# A helical minibinder against a Riesia protein

The starting design is a 92-residue minibinder, two helices joined by a loop, lying lengthwise along a largely helical target, a putative cytoplasmic protein from Riesia. Structures and outcomes here are all computed, so every verdict on binding is a prediction drawn from a modeled interface.

Target sequence: MEIKSIFRMISRILLEEIRNIRKEIENKVKFIVSKQIERLQIVSKEEYEIQSEILSNIVKKVSNMEKRIRDLERKDLKNSKIKKK

Starting design: DEEKREALEMAMEFLEQAFDLIEELIDDLYRDFTRGLRRLRRRARRGDDFDDDNEEFEEELFRDDKALFKRLRRRLKRLKKAMIRLVRAELD

Predicted structure:
Amino acid sequence: MEIKSIFRMISRILLEEIRNIRKEIENKVKFIVSKQIERLQIVSKEEYEIQSEILSNIVKKVSNMEKRIRDLERKDLKNSKIKKK
Amino acid sequence: DEEKREALEMAMEFLEQAFDLIEELIDDLYRDFTRGLRRLRRRARRGDDFDDDNEEFEEELFRDDKALFKRLRRRLKRLKKAMIRLVRAELD
């Protein structure tokens, strides 16, 4: 298998893991907020605002990290071609 | 044989660098998560009817925040080991 294919395989697996991490954290946040609203029988506006802020930050940071991994793949493949000279 | 060693070295370097980035992400997300949970706890404690049962429920509910991130970090460690084996097998 060529080095480019190996790097792409690594990136694909890691990006899938990042997506899974995002989903698990988002689900935990939603679960906690849901249980607090249910248990305390409160008006939920502020709790959903807090949830929205947490989820928005997760989306932003995950998207940025996905880009950084793709950039790292590209950089390391470029360095590989330079070494072969 | 030297070409195999160089390819393996490059792949391991990429792996290490990529996992360092994911660890940074997890640390960042943990900080945001715990900050958000602190806001939720302050919110819950402001209720007029907040009592010992509500406090016990709240503590149980928020105790699991570390468990999630500990599990995610452990899973990443296992994934890294598996990917090292996979890359070595592909370059053999």
């Amino acid at each position: 298998m060529e080095i480019k294919s190996i790097f792409r395989m690594i990136s694909r697996i890691l990006l899938e893991e990042i997506r899974n991490i995002r989903k698990e954290i988002e689900n935990k946040v939603k679960f906690i907020v849901s249980k607090q609203i249910e248990r305390l029988q409160i008006v939920s506006k502020e709790e959903y605002e807090i949830q929205s802020e947490i989820l928005s930050n997760i989306v932003k940071k995950v998207s940025n990290m996905e880009k950084r991994i793709r950039d790292l793949e590209r950089k390391d493949l470029k360095n590989s071609k330079i070494k072969k000279k | 044989d030297e070409e195999k060693r160089e390819a393996l070295e490059m792949a391991m370097e990429f792996l290490e660098q990529a996992f360092d980035l994911i660890e940074e992400l997890i640390d960042d997300l943990y900080r945001d998560f715990t900050r958000g949970l602190r806001r939720l706890r302050r919110r819950a404690r402001r209720g007029d009817d907040f009592d010992d049962d509500n406090e016990e429920f709240e503590e149980e509910l928020f105790r699991d925040d570390k468990a999630l991130f500990k599990r995610l970090r452990r899973r990443l460690k296992r994934l890294k080991k598996a990917m090292i084996r996979l890359v070595r097998a592909e370059l053999d």

The binder's first helix spans two helical stretches of the target, laying F14, L21, I22, L25 and L29 against mostly nonpolar side chains. Its second helix follows the target's N-terminal stretch, using L68, L72, L79, M83 and V87. Salt bridges line the edges. Each new design is made from the best so far, the current lead, and compared with it.

## Around the binder's loop

D53->E comes out level with the starting design in the prediction. This residue of the binder's second helix keeps its backbone hydrogen bond to the target's R39 and, with a longer side chain, adds a salt bridge to it. The neighboring N54 loses its own hydrogen bond to that arginine, which may cancel the gain. The mutation is not kept.

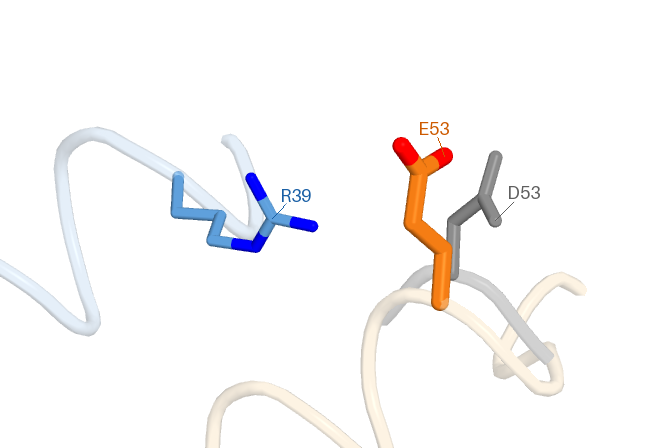
D53->E beside the target's R39, with the old side chain gray, the new one orange and target residues blue. Here and below, any dashes link polar atoms that lie close in one sampled model; the discussion ignores those that don't recur across predictions.

R39->I, in the binder's first helix, is no more or less likely to bind, by the model. Arginine rests on the target's I50 and pairs with its E53; isoleucine retains only the packing. The salt bridge appears dispensable, but the lead stays as it is.

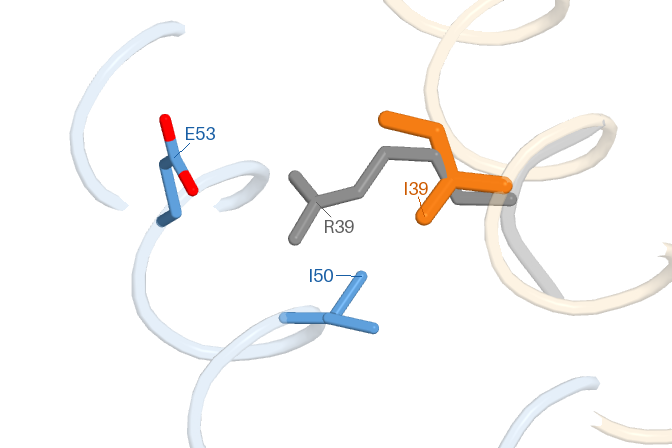
R39->I with the target's I50 and E53.

With R39->Y, the design comes out behind in the prediction and is set aside. Tyrosine also touches the target's I50 and gives up the salt bridge, much as isoleucine does, so these contacts do not explain the difference. A large, rigid ring may simply fit this edge less well.

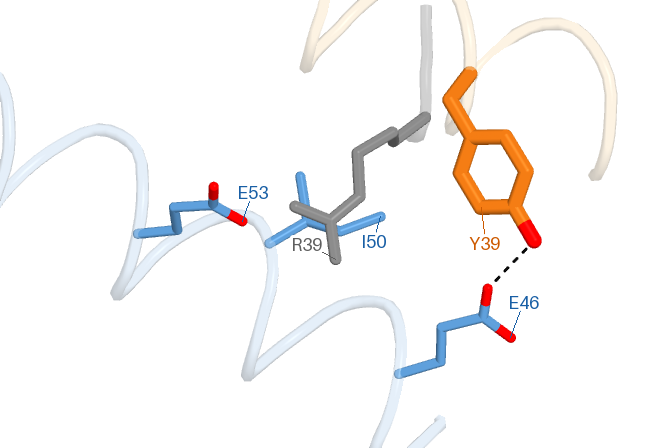
R39->Y with the target's E46, I50 and E53.

L40->M + R43->N + G47->R comes out ahead in the prediction and becomes the current lead. Methionine preserves leucine's packing on the target's V33, E47 and I50, without the backbone hydrogen bond to Q36. Asparagine replaces salt bridges to the target's E46 and E47 with a hydrogen bond to E46. In the loop, where glycine had no steady partner, arginine lies against the target's I42 and hydrogen-bonds to the backbone of its L40. That new anchor is a plausible source of the gain, though no mutation is tested alone.

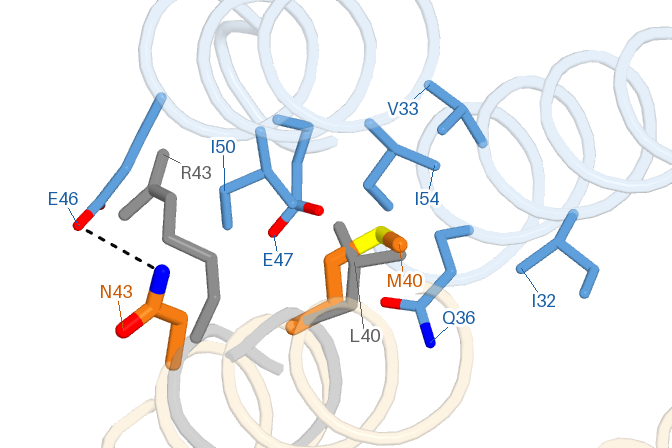
L40->M and R43->N among the target's V33, Q36, E46, E47 and I50.

## The helical faces and their charged edges

The prediction is unchanged by L68->F. The binder's leucine already covers the target's I25 and K28, and the ring extends that contact to the target's E24. The site seems to accept either hydrophobic shape without rewarding the larger, and leucine stays.

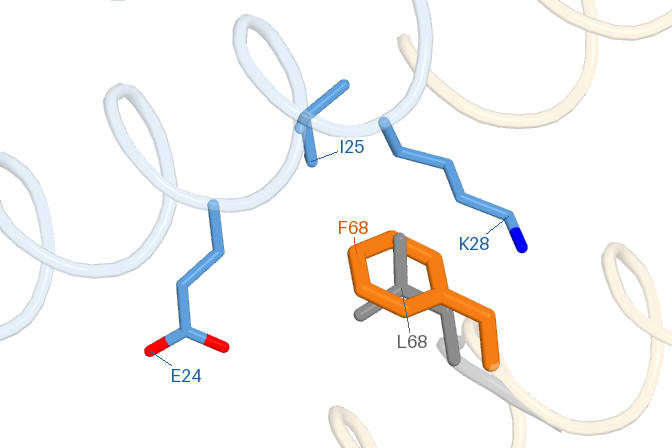
L68->F against the target's E24, I25 and K28.

A7->R + G36->T + R75->T falls far behind in the prediction. The new R7 packs on the target's I3, and T36 on its I50 and I54, all previously just grazed. T75, however, hardly reaches the target's E17, whereas arginine bridged both E17 and E24. The binder's R71 picks up the target's E24 instead. Losing R75 from between the acids may be the main cost, but crowding by the other mutations cannot be excluded.

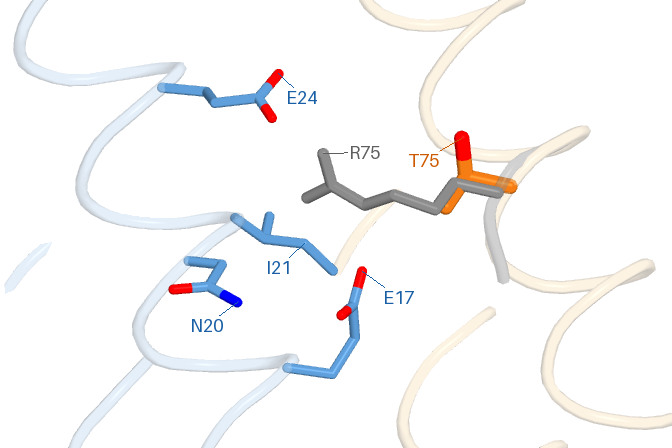
R75->T facing the target's E17, N20, I21 and E24.

By the model, A18->P + E24->Y + L29->D is far less likely to bind, and it has no reliable placement on the target. In the lead, A18 skims the target's L14 and L72, E24 pairs with its R68, and L29 nestles against its I25, I58 and K61. Proline can break a helix, tyrosine cannot form the salt bridge, and aspartate puts charge into a nonpolar site. Any of these could be responsible.

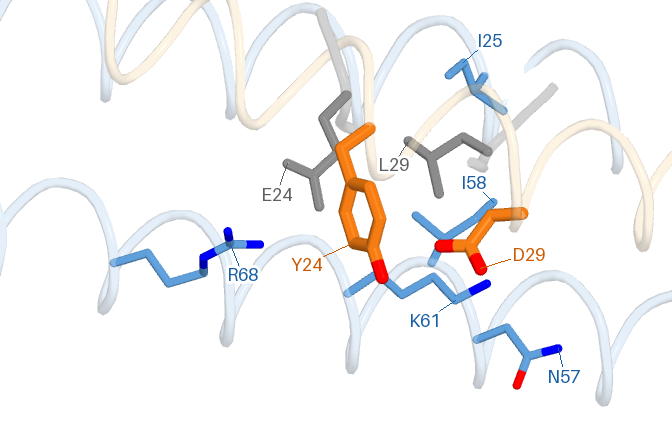
L29->D and E24->Y, laid onto the earlier design's pose, near the target's I25, I58, K61 and R68.

Q17->R ties with the current lead in the prediction and is not carried forward. Arginine keeps glutamine's contact with the target's L72 and adds a salt bridge to its D76. Ion pairs at an edge compete with water, which may be why this one brings no clear benefit.

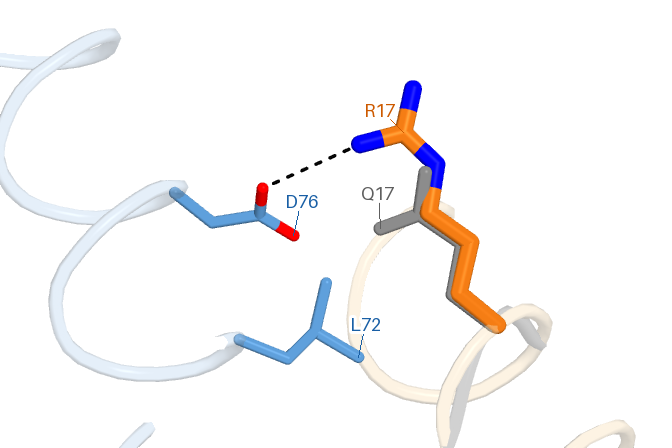
Q17->R beside the target's L72 and D76.

The combination Q17->Y + L68->D + R75->I comes out far behind in the prediction, with no trustworthy pose from which to read contacts. Aspartate replaces the leucine covering the target's I25, isoleucine cannot pair with the target's E17 and E24, and tyrosine brings a ring next to its L72. Since phenylalanine is tolerated at binder position 68, charge there is a reasonable suspect, as is the repeated loss of R75.

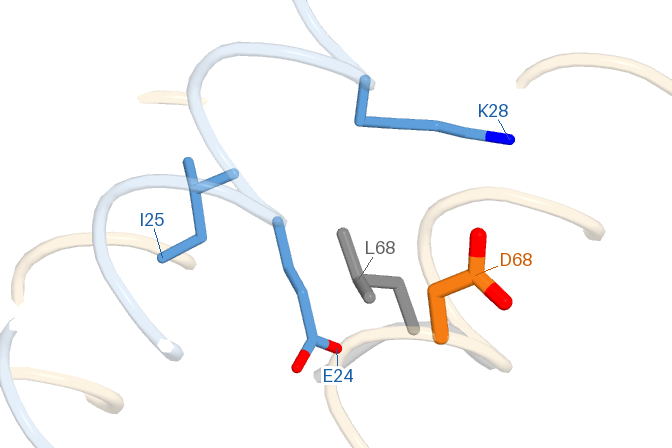
L68->D, laid onto the earlier design's pose, with the target's E24, I25 and K28.

## The helix ends and the adjoining core

E90->L leaves the design about as likely to bind, by the model. Near the binder's C-terminus, glutamate touches the target's M1, while leucine reaches its M9 as well. A nonpolar side chain suits methionine, but this tip may be too exposed to matter much, and glutamate is retained.

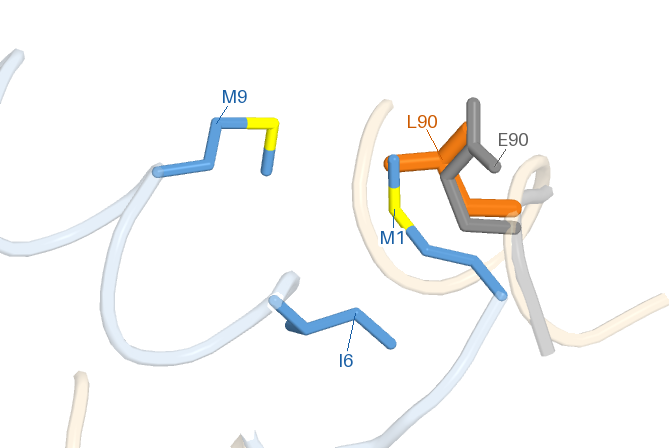
E90->L near the target's M1, I6 and M9.

For M10->V + I22->W + E24->W, the prediction puts the design far behind. Valine keeps the contact with the target's S80 and adds F7. W22 holds isoleucine's partners, the target's L14 and I18, and extends to E17. W24 lies on the target's M65, giving up the salt bridge to R68. Meanwhile the binder's L25 loses the target's I18, and L68 loses I25. The bulky rings may be prying neighboring contacts apart, although the mutations' effects cannot be separated.

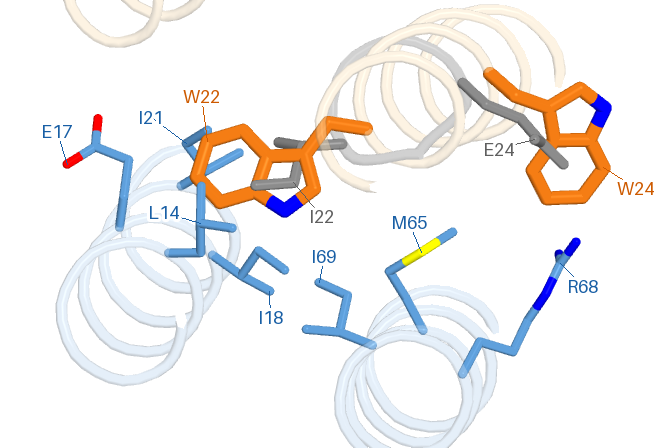
I22->W and E24->W among the target's L14, E17, I18, M65 and R68.

L86->T draws level in the prediction and is not adopted. The smaller, more polar threonine still touches the target's M9, suggesting that this position late in the second helix does not require a large hydrophobic group.

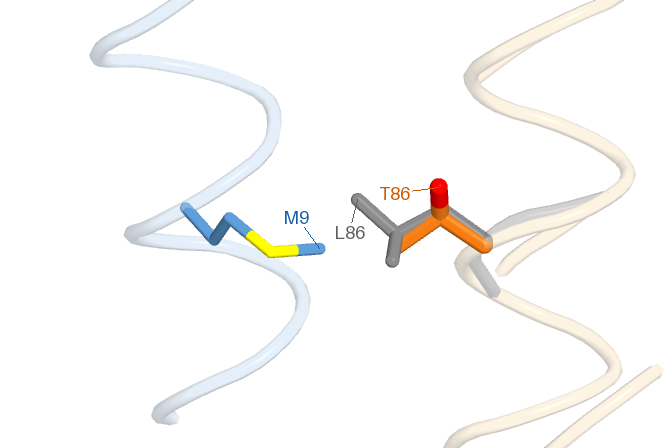
L86->T against the target's M9.

Reversing a charge with E3->R makes binding neither more nor less likely, by the model. The binder's glutamate only brushes the target's K84, and arginine finds no lasting partner. The position seems to lie outside the working interface, and the lead is unchanged.

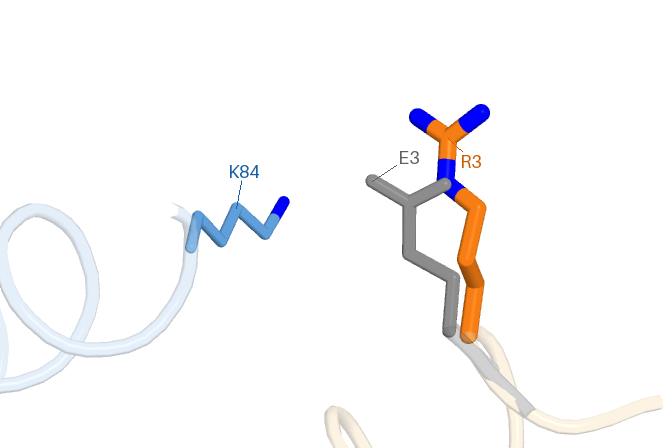
E3->R and the target's K84.

## Small and large side chains along the interface

A44->V neither gains nor loses ground in the prediction. Near the binder's loop, alanine grazes the target's Q36 and L40, and valine settles against that leucine. The extra bulk fits but apparently adds little, so alanine stays.

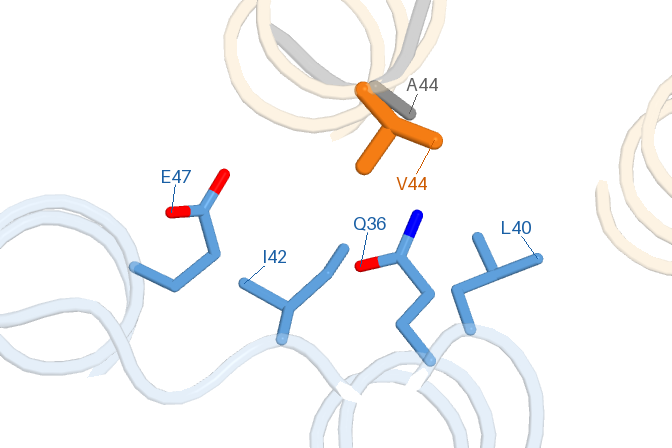
A44->V near the target's Q36, L40, I42 and E47.

A18->G + L72->S + E90->Q also comes out even in the prediction and is not kept. Glycine, like alanine, makes only glancing contact near the target's L14 and L72. Serine trades packing on the target's I21 and I25 for a hydrogen bond to its E24, while glutamine touches its I6 as well as M1. Losing a core leucine would usually be costly; the new contacts may compensate.

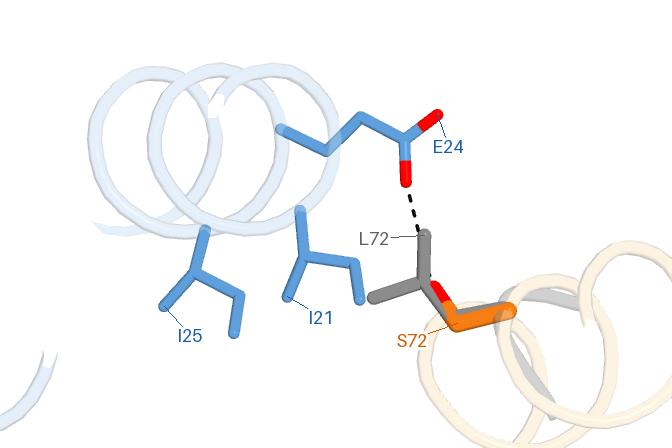
L72->S facing the target's I21, E24 and I25.

N43->M + R47->A + M83->W is much less likely to bind, by the model. M43 exchanges a hydrogen bond for packing on the target's E46, E47 and I50. A47 abandons the loop's hold on the target's L40 backbone and I42. W83 keeps the target's I10 and I13 but shifts from L14 to M9, which the binder's L86 no longer touches. Both the lost anchor and the oversized ring are plausible causes.

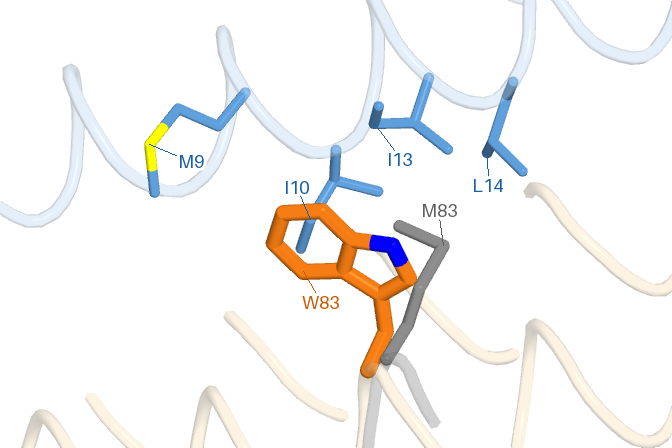
M83->W among the target's M9, I10, I13 and L14.

## The target's central helical stretch

With F33->V, the design is more likely to bind, by the model, and becomes the current lead. Phenylalanine spreads over the target's I25, K28, V29 and I32; valine touches only V29. Elsewhere, the binder's M40 and F57 gain the target's Q36 and L68 gains its E24, while L25 loses its I18. This single mutation accounts for the improvement, perhaps because removing the ring lets the helices seat more comfortably.

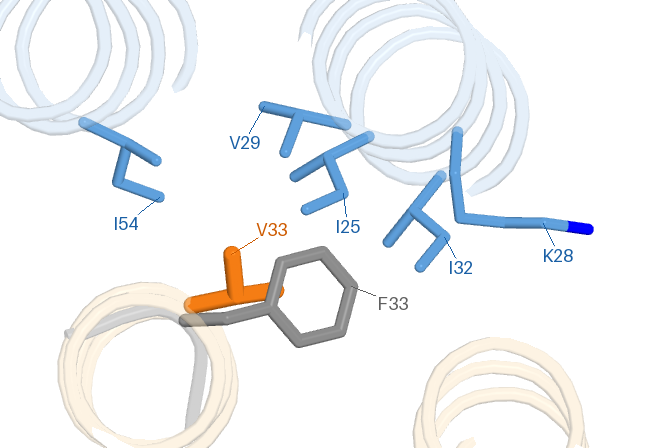
F33->V with the target's I25, K28, V29 and I32.

E58->F matches the new lead in the prediction and is not kept. The binder's hydrogen bond to the target's Q36 becomes ring packing on the same residue, and the binder's R47 loses its backbone hydrogen bond. The exchange appears roughly neutral, suggesting that this bond from R47 is not essential by itself.

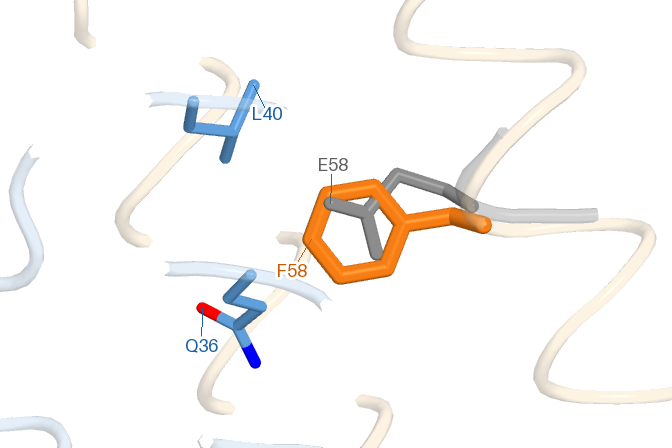
E58->F beside the target's Q36 and L40.

## What the target asks of a binder

The best design overall carries F33->V + L40->M + R43->N + G47->R. It comes out ahead of the starting design in the prediction, with a confidently modeled interface.

Final design: DEEKREALEMAMEFLEQAFDLIEELIDDLYRDVTRGLRRMRRNARRRDDFDDDNEEFEEELFRDDKALFKRLRRRLKRLKKAMIRLVRAELD

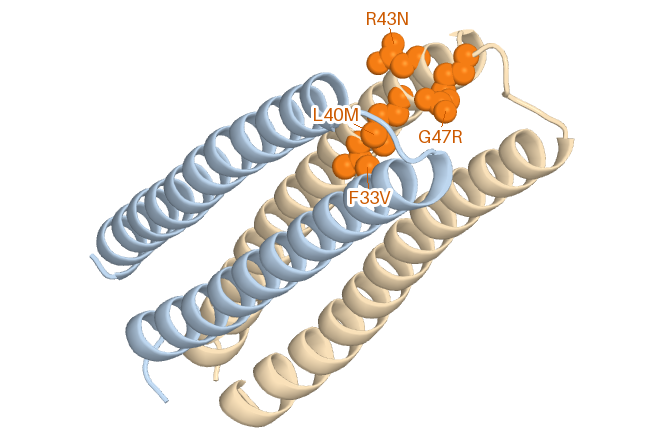
The final complex, with the target pale blue, the binder pale orange and side chains that differ from the start as orange spheres.

The predictions favor a long hydrophobic face fitted to the target's I10, L14, I18, I21, I25, I58 and M65. Binder positions 14, 21, 22, 25, 29, 68 and 83 supply much of it, though most are never varied alone. Position 33 does better with compact valine than with phenylalanine. Near the loop, the favored set is M40, N43 and R47, the last reaching the target's L40 and I42.

At the edges, the predictions favor keeping the binder's R75 opposite the target's E17 and E24, and the binder's E24 opposite the target's R68. Every design that removes either falls far behind, always alongside other mutations. Extra edge salt bridges and changes at the helix tips make little predicted difference.

Tyrosine at binder position 39 is disfavored. On the less direct evidence of combined mutations, so are tryptophan at 22 or 83, aspartate at 29 or 68, and proline at 18. For this target, the model prefers side chains that fit the available space over those that merely touch more of it.